# Recognition of a phage head-tail connector protein by a nanobody

A phenylalanine projected from a helix of the target, a phage gp6-like head-tail connector protein from Bacillales, and the starting nanobody gathered its framework and all three binding loops (CDR1 to CDR3) around the ring. Nothing was measured in a laboratory: structures and outcomes alike were computed.

Target sequence: MNSDIITDELLEEFKDRMKISHSAEDESLKKLLFESYEELQDMCGEFSLETSVTGKGLVMERSRYVYNDATEFFEANFKTALMRLGFKNYLATRGISDGGEEV

Starting nanobody: QVQLQESGGGLVQAGDSLRLSCAASGRTSNILAMGWFRQAPGKEREFVAASLSSTIYRDSVKGRFTISRNNAKNTVYLQMNSLKPEDTAVYYCVALVNLDGRGFRFANAELYWGQGTQVTVSS

The two are predicted to dock like this:
């Protein structure tokens, strides 16, 4: 898949969050971030990593759970955030405003 | 198939309260969310409130409207307090249904609509 979607800036932000100071895993971490992005879009609908603060945050949180071999707990622990993102994206896809001035 | 039956609309004065109800029947096991939309005369339909794992409100109704859900009855309620003339609209119950059966997957969800109930708030 296109590695331009997962920018070096996003990777470094994720590494900072994870307290990873080396580059030995950079390629696998980019793959992990991309796989999280694809899975979350399957669950919640399409969103932009550049404009969706909630979507970006969930990509990093899923990636953290997978990295720590805890993938099966992610959906339950983030169910409310996932459902809010999915519902809002569903409305936006149908041209329906949720009443906010800005997303 | 999901069928939605609304009740509770009417004519009230500004400052009054109303409680809307909507019961879902049919294949209700795949409902991701239930909620309310409204359409004022000459305006587009707009989101009001939804009940899923949490609640979501349109900003203009926060603090005045409360959505609640009785899962055993597959029924959603909208308690509307401190009503204003700008709340005048046809209120539609909605249910968001997951067609592919994979829990809270939104990619193939479909929105079902009730027939609407009129709420009129006079000054």

Numbering ran sequentially along each chain, without an antibody scheme, making that phenylalanine F87. Beside it lay target M83 and Y90, while another helical stretch offered M43 and the acidic E39 and D42. Every mutation was made in the binder, starting from the running best, and was carried forward only if the mutant did better.

## 1. F106->P and E110->Q

In CDR3, F106 lay against target M83, G86 and F87 and shared a backbone hydrogen bond with target M43, while E110 grazed target Y90. The binder bearing F106->P and E110->Q was predicted to underperform the running best. It could not be placed reliably on the target. Proline has neither an aromatic ring nor a backbone NH and may have disrupted both kinds of contact, although its effect was not isolated.

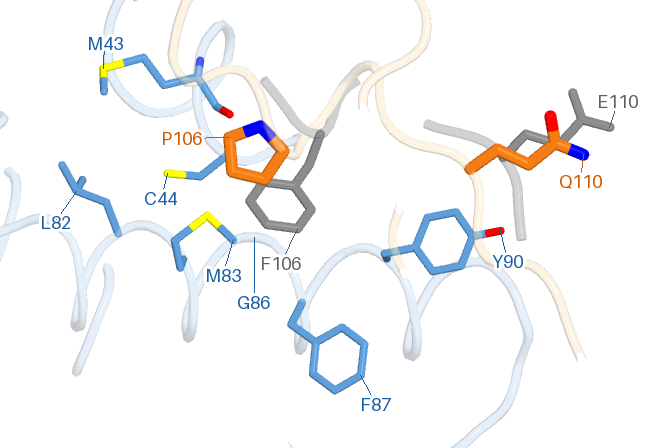
F106->P and E110->Q near target M43, M83, F87 and Y90, with old side chains gray, new ones orange and target residues blue. These views use one predicted model apiece and draw its polar contacts as dashes; only those that persist from model to model count as bonds in the text.

## 2. F106->N and E110->L

F106->N put a small amide in place of the ring against target M83, G86 and F87, and E110->L removed the charge near target Y90. In comparison to the running best, this binder showed a large loss of predicted affinity. No dependable binding geometry emerged. Asparagine was probably a poor match for so nonpolar a surface, though the leucine may have contributed.

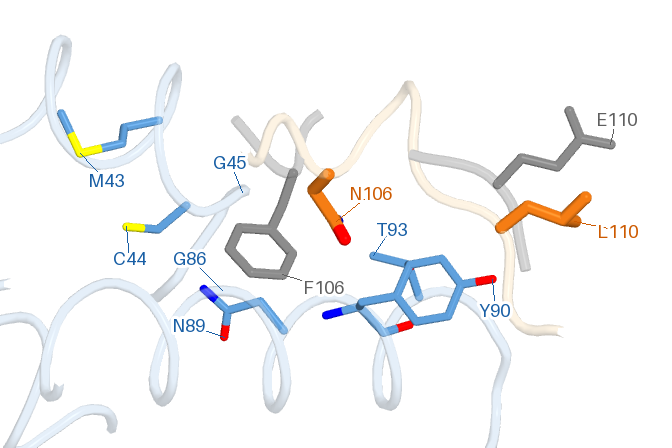
F106->N and E110->L near target M43, G86 and Y90.

## 3. L52->M and R102->N

L52 of CDR2 touched target M83 and F87, and R102 of CDR3 formed a salt bridge with target D42. L52->M and R102->N, applied together, yielded a binder predicted to be looser. Its placement was uncertain, leaving open whether the missing charge or the longer, more flexible chain at 52 was responsible.

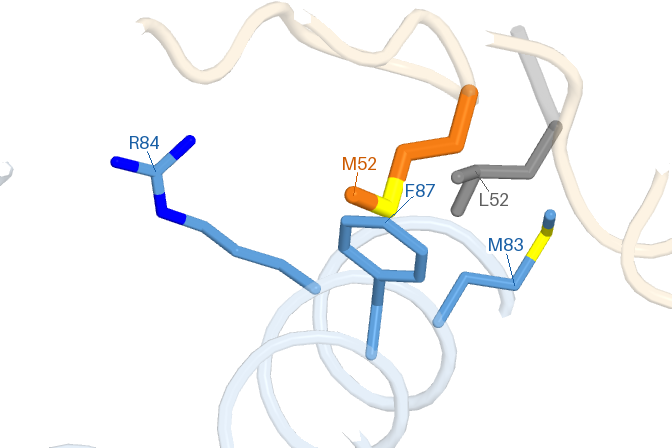
L52->M near target M83, R84 and F87.

## 4. R58->P and R105->V

R58 of CDR2 rested on target G99, while R105 of CDR3 paired with target E39 and D42 and leaned on M43. The mutant with R58->P and R105->V was built from the running best, and was predicted to be the weaker binder. Its contacts could not be assigned. Valine cannot form salt bridges and proline may have strained CDR2, so either could have accounted for the loss.

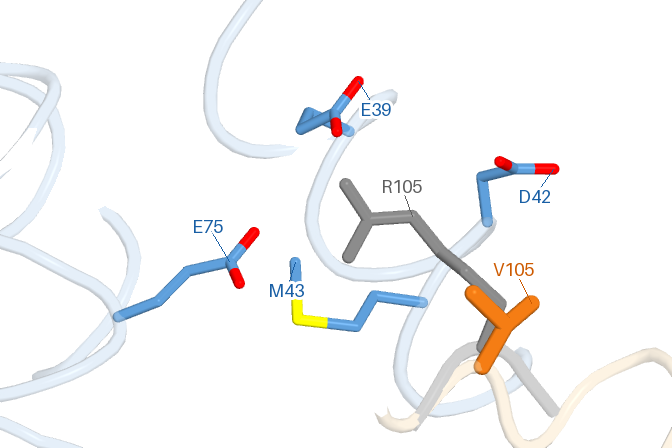
R105->V near target E39, D42, M43 and E75.

## 5. S54->G

S54 of CDR2 only brushed target T80 and R84. The S54->G mutant's affinity was estimated to be higher than that of the running best, and the mutation was kept. Glycine itself just grazed T80, but binder S53 now settled against target M83, while binder L52 lost its contact with target F87. Glycine tolerates unusual backbone angles, so the benefit plausibly came from letting the loop seat a neighbor better.

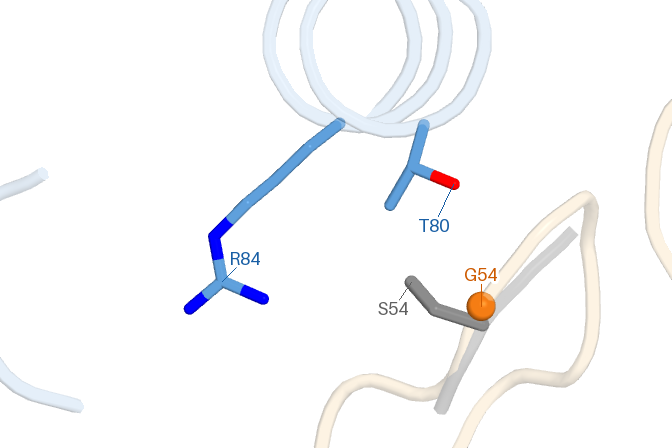
S54->G near target T80 and R84.

## 6. F104->I and A107->P

In CDR3, F104 lay among target M43, E75, L82 and M83, and A107 scarcely reached target D42. The binder bearing F104->I and A107->P outperformed the running best by a wide predicted margin and replaced it.

Isoleucine kept the same partners, proline met target G45, and binder L32 reached target M83. Binder R105 lost its salt bridge to target D42, and binder A109 its packing against target Y90. An aliphatic chain may have fitted better between the methionines while proline stiffened the loop, but this mutant did not separate the two effects.

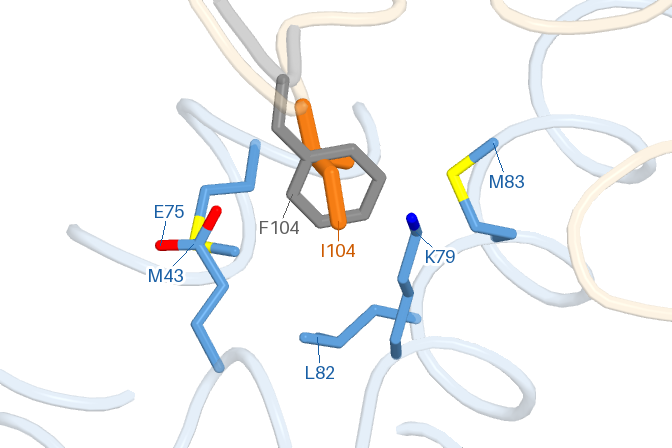
F104->I near target M43, E75, L82 and M83.

## 7. S53->A, T55->H and P107->A

Binder S53 touched target K79, T80 and M83 and hydrogen-bonded to T80. Binder T55 made a backbone hydrogen bond to target R84, and P107 covered target G45. Compared with the running best, the binder carrying S53->A, T55->H and P107->A showed a steep loss of computed affinity.

Positions 53 and 55 kept their partners, with A53 bonding to T80 through the backbone. A107, however, merely brushed target D42, and binder I56 lost target K88. Removing the proline may have loosened CDR3, though the missing serine hydroxyl or the bulkier histidine could also have mattered.

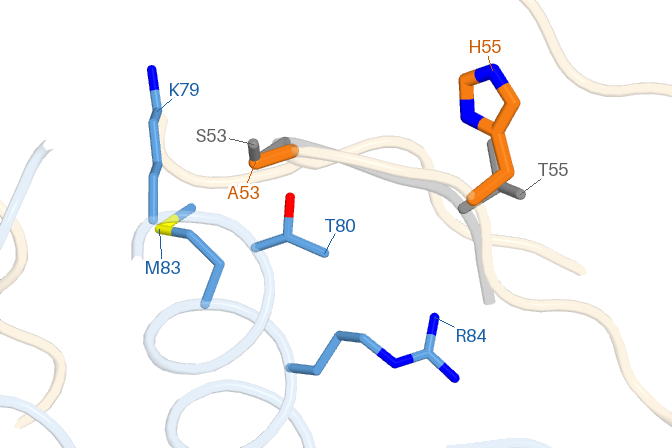
S53->A and T55->H near target K79, T80, M83 and R84.

## 8. I56->F and I104->F

I56 of CDR2 lay along target R84, F87 and K88, and binder I104 among target M43, E75, L82 and M83. Applying I56->F and I104->F yielded a much looser binder in the prediction. F56 lost K88 and F104 lost L82. Binder L32 left target M83 and binder T55 lost its bond to R84, although binder A109 gained a backbone bond to target R94. The larger rings reached fewer partners, suggesting a poorer fit of shape.

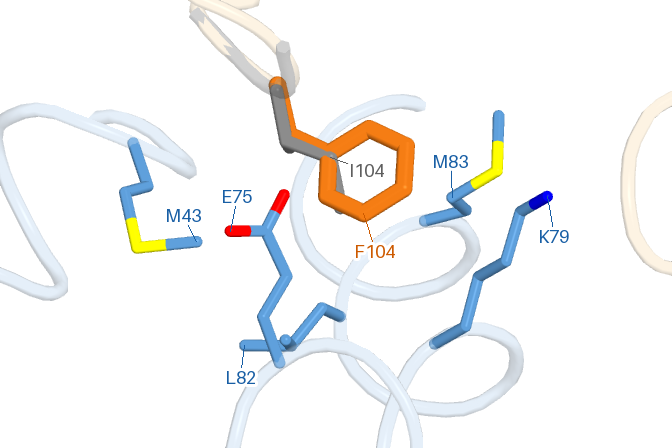
I104->F near target M43, E75, L82 and M83.

## 9. T55->Q and I56->F

T55->Q altered the residue whose backbone bonded to target R84, and I56->F the one spanning target R84, F87 and K88. Built from the running best, this mutant was modelled as the weaker binder. Q55 gave up the hydrogen bond and only skimmed target E102, and F56 again missed K88. Binder P107 gained target C44, but binder A33, F47 and S53 lost target F87, L91 and K79, respectively. The added bulk may have shifted this whole face of the nanobody.

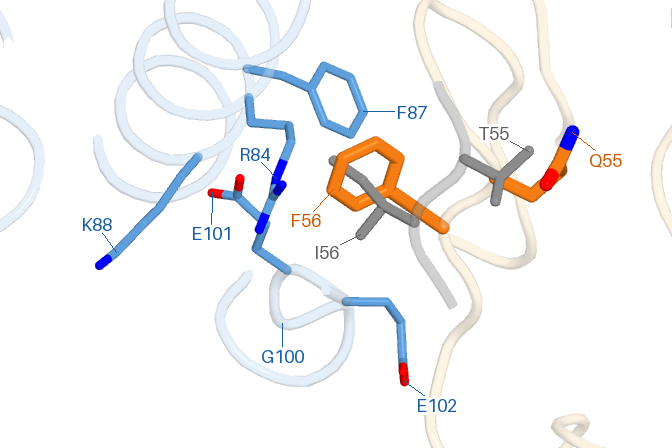
I56->F and T55->Q near target R84, F87, K88 and E102.

## 10. R58->T and L111->K

Binder R58 lightly touched target S97, D98 and G99, while L111 of CDR3 held target Y90 by packing and a backbone hydrogen bond. With R58->T and L111->K, affinity was estimated to be far lower than that of the running best.

T58 made no lasting contact, whereas K111 still touched and hydrogen-bonded to Y90. Binder A109 lost its bond to Y90, and CDR2 lost target K79 and K88, despite new CDR3 contacts with target E75 and C44. These scattered changes pointed to no single cause.

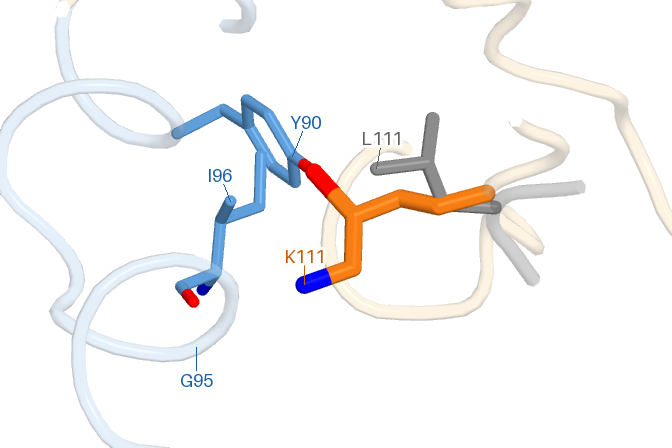
L111->K near target Y90, G95 and I96.

## 11. D59->E and R105->F

D59 of CDR2 lay against target G99 and G100, bonding backbone to backbone with G99. Binder R105 by now only skimmed target E39, D42 and M43. The binder bearing D59->E and R105->F was predicted to underperform the running best severely. E59 lost the hydrogen bond and kept only glancing contacts. F105 pressed on D42, while binder L32 and P107 left target M83 and G45, respectively. Both a loosened hold on the glycine-rich loop and a nonpolar ring against a carboxylate were plausible costs.

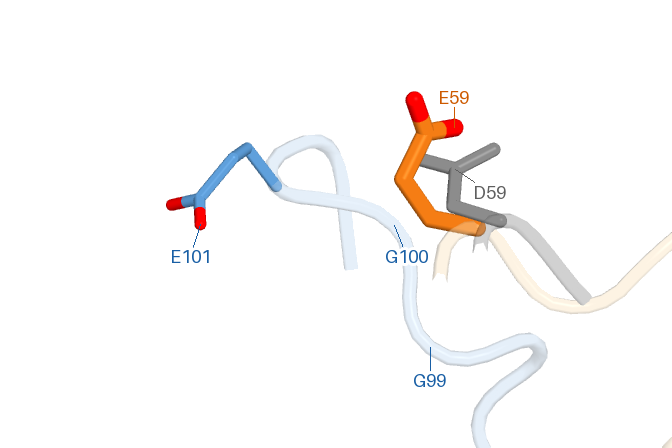
D59->E near target G99, G100 and E101.

## 12. L52->A, I104->F and P107->Q

Binder L52 touched target M83, I104 sat among target M43, E75, L82 and M83, and P107 rested on target G45. Relative to the running best, the binder carrying L52->A, I104->F and P107->Q showed a large predicted loss of affinity. No trustworthy arrangement of the complex was found. Overwriting both mutations from mutant 6 probably hurt, and shortening L52 may have compounded the loss.

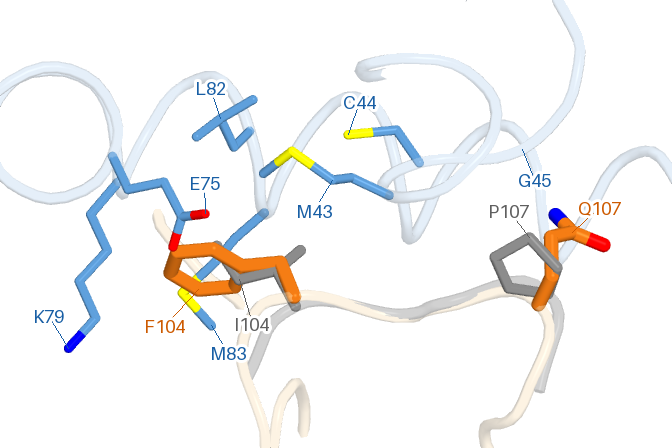
I104->F and P107->Q near target M43, G45, L82 and M83.

## 13. A50->S and R58->Y

A50 of CDR2 sat against target F87, and R58 brushed the target loop from S97 to G99. A50->S and R58->Y yielded a binder expected to be far looser. S50 still met F87, and Y58 grazed target D98. Nearby, binder S53 lost its bond to target T80 and its contact with M83, and binder T55 lost its bond to target R84. Either a hydroxyl beside F87 or the ring at 58 may have unseated CDR2.

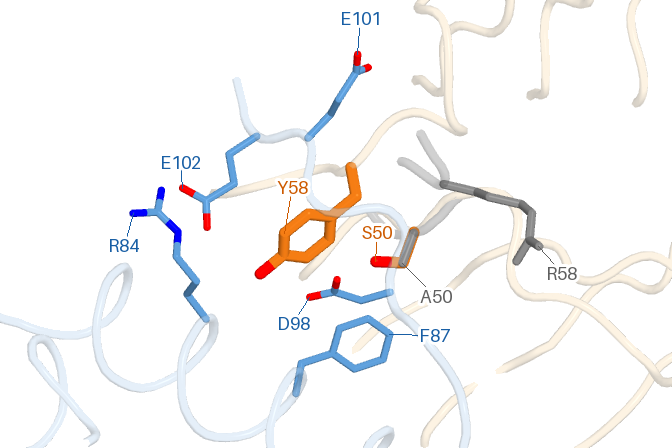
R58->Y and A50->S near target R84, F87 and D98, with the old binder laid onto the new pose.

## 14. I104->V

I104->V trimmed a single carbon from the side chain touching target M43, E75, L82 and M83. Set against the running best, the mutant was predicted to be the weaker binder. Valine retained only M83. Since both residues are nonpolar and beta-branched, the loss most likely reflected insufficient reach.

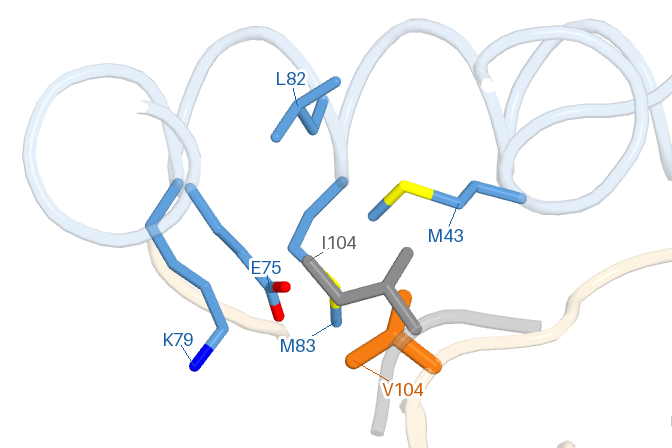
I104->V near target M43, E75, L82 and M83.

## 15. G101->T, R102->E and I104->M

Binder G101 and R102 had no stable target partners at this stage, whereas I104 contacted target M43, E75, L82 and M83. With G101->T, R102->E and I104->M, affinity was estimated to be higher than that of the running best, and all three were carried forward.

The new residues at 101 and 102 likewise made no steady contact. M104 touched M43, L82 and M83 but no longer E75, and binder P107 gained target C44. Long, pliable methionine may have supplied the reach that valine lacked without the rigid bulk of phenylalanine, though indirect effects of the other two mutations remained possible.

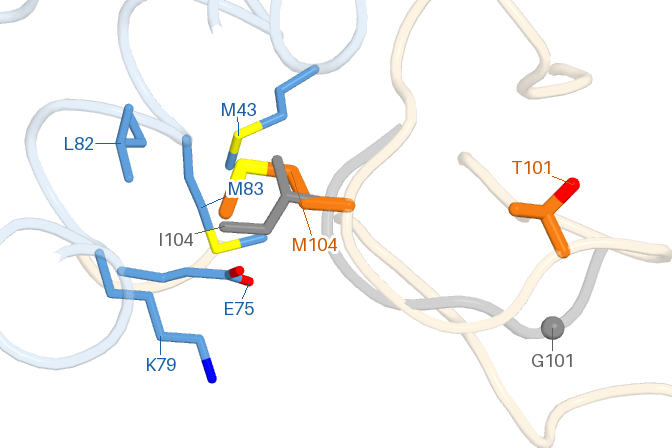
I104->M and G101->T near target M43, L82 and M83.

## 16. R58->Y, F106->Y and P107->V

Binder R58 touched target G99, and P107 covered target C44 and G45. Binder F106 lay against target C44, M83, G86 and F87, its backbone bonded to that of M43. The binder bearing R58->Y, F106->Y and P107->V fell far below the running best in predicted affinity. Its position on the target was unresolved. Burying a tyrosine hydroxyl at 106 or freeing the backbone at 107 could have been costly, as could the change at 58.

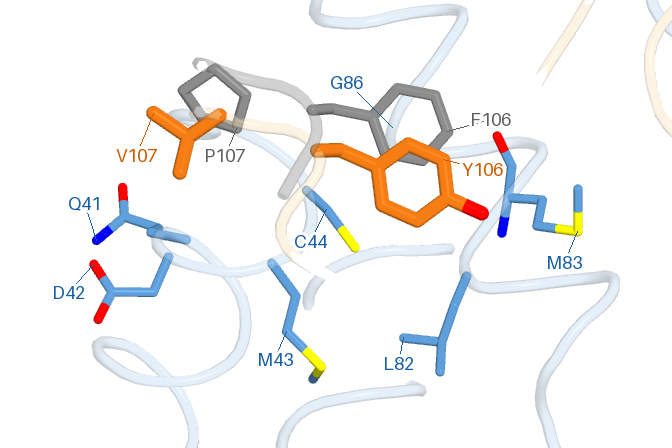
F106->Y and P107->V near target D42, M43, C44, M83 and G86.

## 17. L32->V and F106->M

L32 of CDR1 touched target M83, and binder F106 occupied the patch formed by target C44, M83, G86 and F87. In comparison to the running best, the binder carrying L32->V and F106->M showed a large loss of modelled affinity.

M106 preserved the backbone bond to target M43 but lost C44 and M83, and V32 hardly reached M83. Binder A33 and I56 lost target F87 and K88, respectively, and the bond from binder D59 to target G99 vanished, although binder F37 gained target L91. Both mutations thinned the packing around M83, a likely source of the loss.

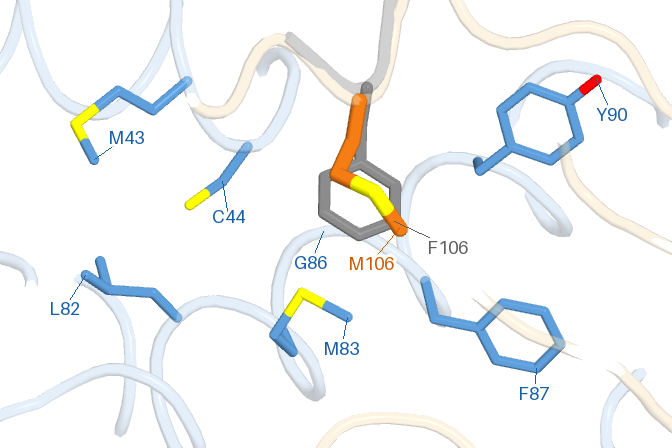
F106->M near target M43, C44, M83, G86 and F87.

## 18. R58->M and A109->I

Binder R58 rested on target G99, and A109 of CDR3 made a backbone hydrogen bond to target Y90. R58->M and A109->I, applied to the running best, yielded a far looser predicted binder. The complex was too uncertain to interpret. Isoleucine may have crowded Y90, or the arginine's charge may have been missed beside the acidic target loop.

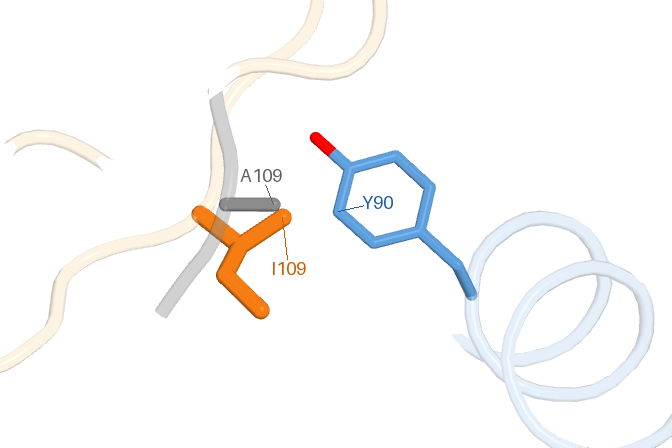
A109->I near target Y90, with the mutant laid onto the earlier design's pose.

## 19. F106->L

F106->L exchanged the ring against target C44, M83, G86 and F87 for a smaller, branched hydrocarbon. Built from the running best, the mutant was predicted to be much the weaker binder. It adopted no reliable orientation on the target. As the only mutation, it indicated that nonpolar character alone was insufficient at 106, probably because the patch needed the breadth of a flat ring.

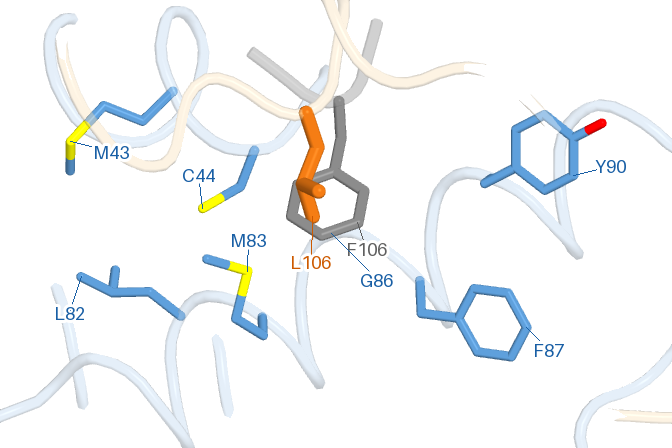
F106->L near target M43, C44, M83, G86 and F87.

## What the target wanted from a binder

The best design was mutant 15, which differed from the start by S54->G, G101->T, R102->E, F104->M and A107->P. It was predicted to bind far better than the starting nanobody, with a confidently modelled interface.

Final sequence: QVQLQESGGGLVQAGDSLRLSCAASGRTSNILAMGWFRQAPGKEREFVAASLSGTIYRDSVKGRFTISRNNAKNTVYLQMNSLKPEDTAVYYCVALVNLDTEGMRFPNAELYWGQGTQVTVSS

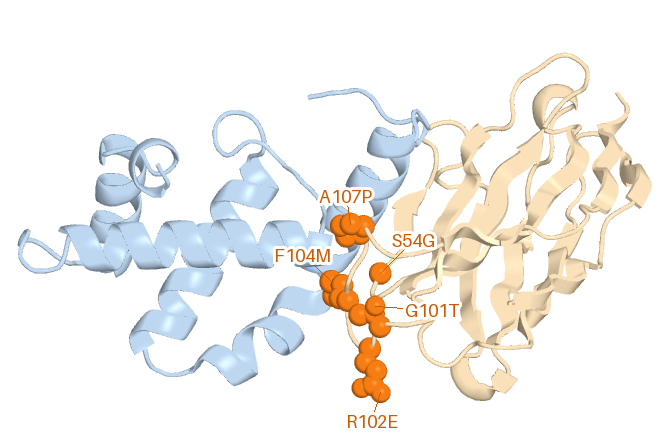
The whole final complex, with the target pale blue, the binder pale orange and side chains that differ from the start as orange spheres.

The predictions favored closely fitted nonpolar cover for target M83 and F87. Binder A33, F47, A50, L52, I56, L96 and F106 surrounded F87, while binder L32, L52, S53, M104 and F106 converged on M83. At binder position 106 they favored phenylalanine, its backbone bonded to target M43. At 104 they favored an aliphatic chain with enough reach, isoleucine or methionine. Loop shape appeared to matter as well: glycine at 54 helped on its own, and proline at 107 helped in combination with isoleucine at 104.

Polar contacts bordered this core. Binder S53 bonded to target T80, and the backbones of binder T55 and D59 to target R84 and G99, respectively. The backbones of binder A109 and L111 held target Y90, and binder R105 paired with target E39.

The clearest things to avoid were leucine at 106 and valine at 104, each tested alone. The predictions also disfavored mutants that put phenylalanine at 56 or 104, removed P107, or replaced R58 or R105, but those mutations always came with others, so their individual costs remained uncertain.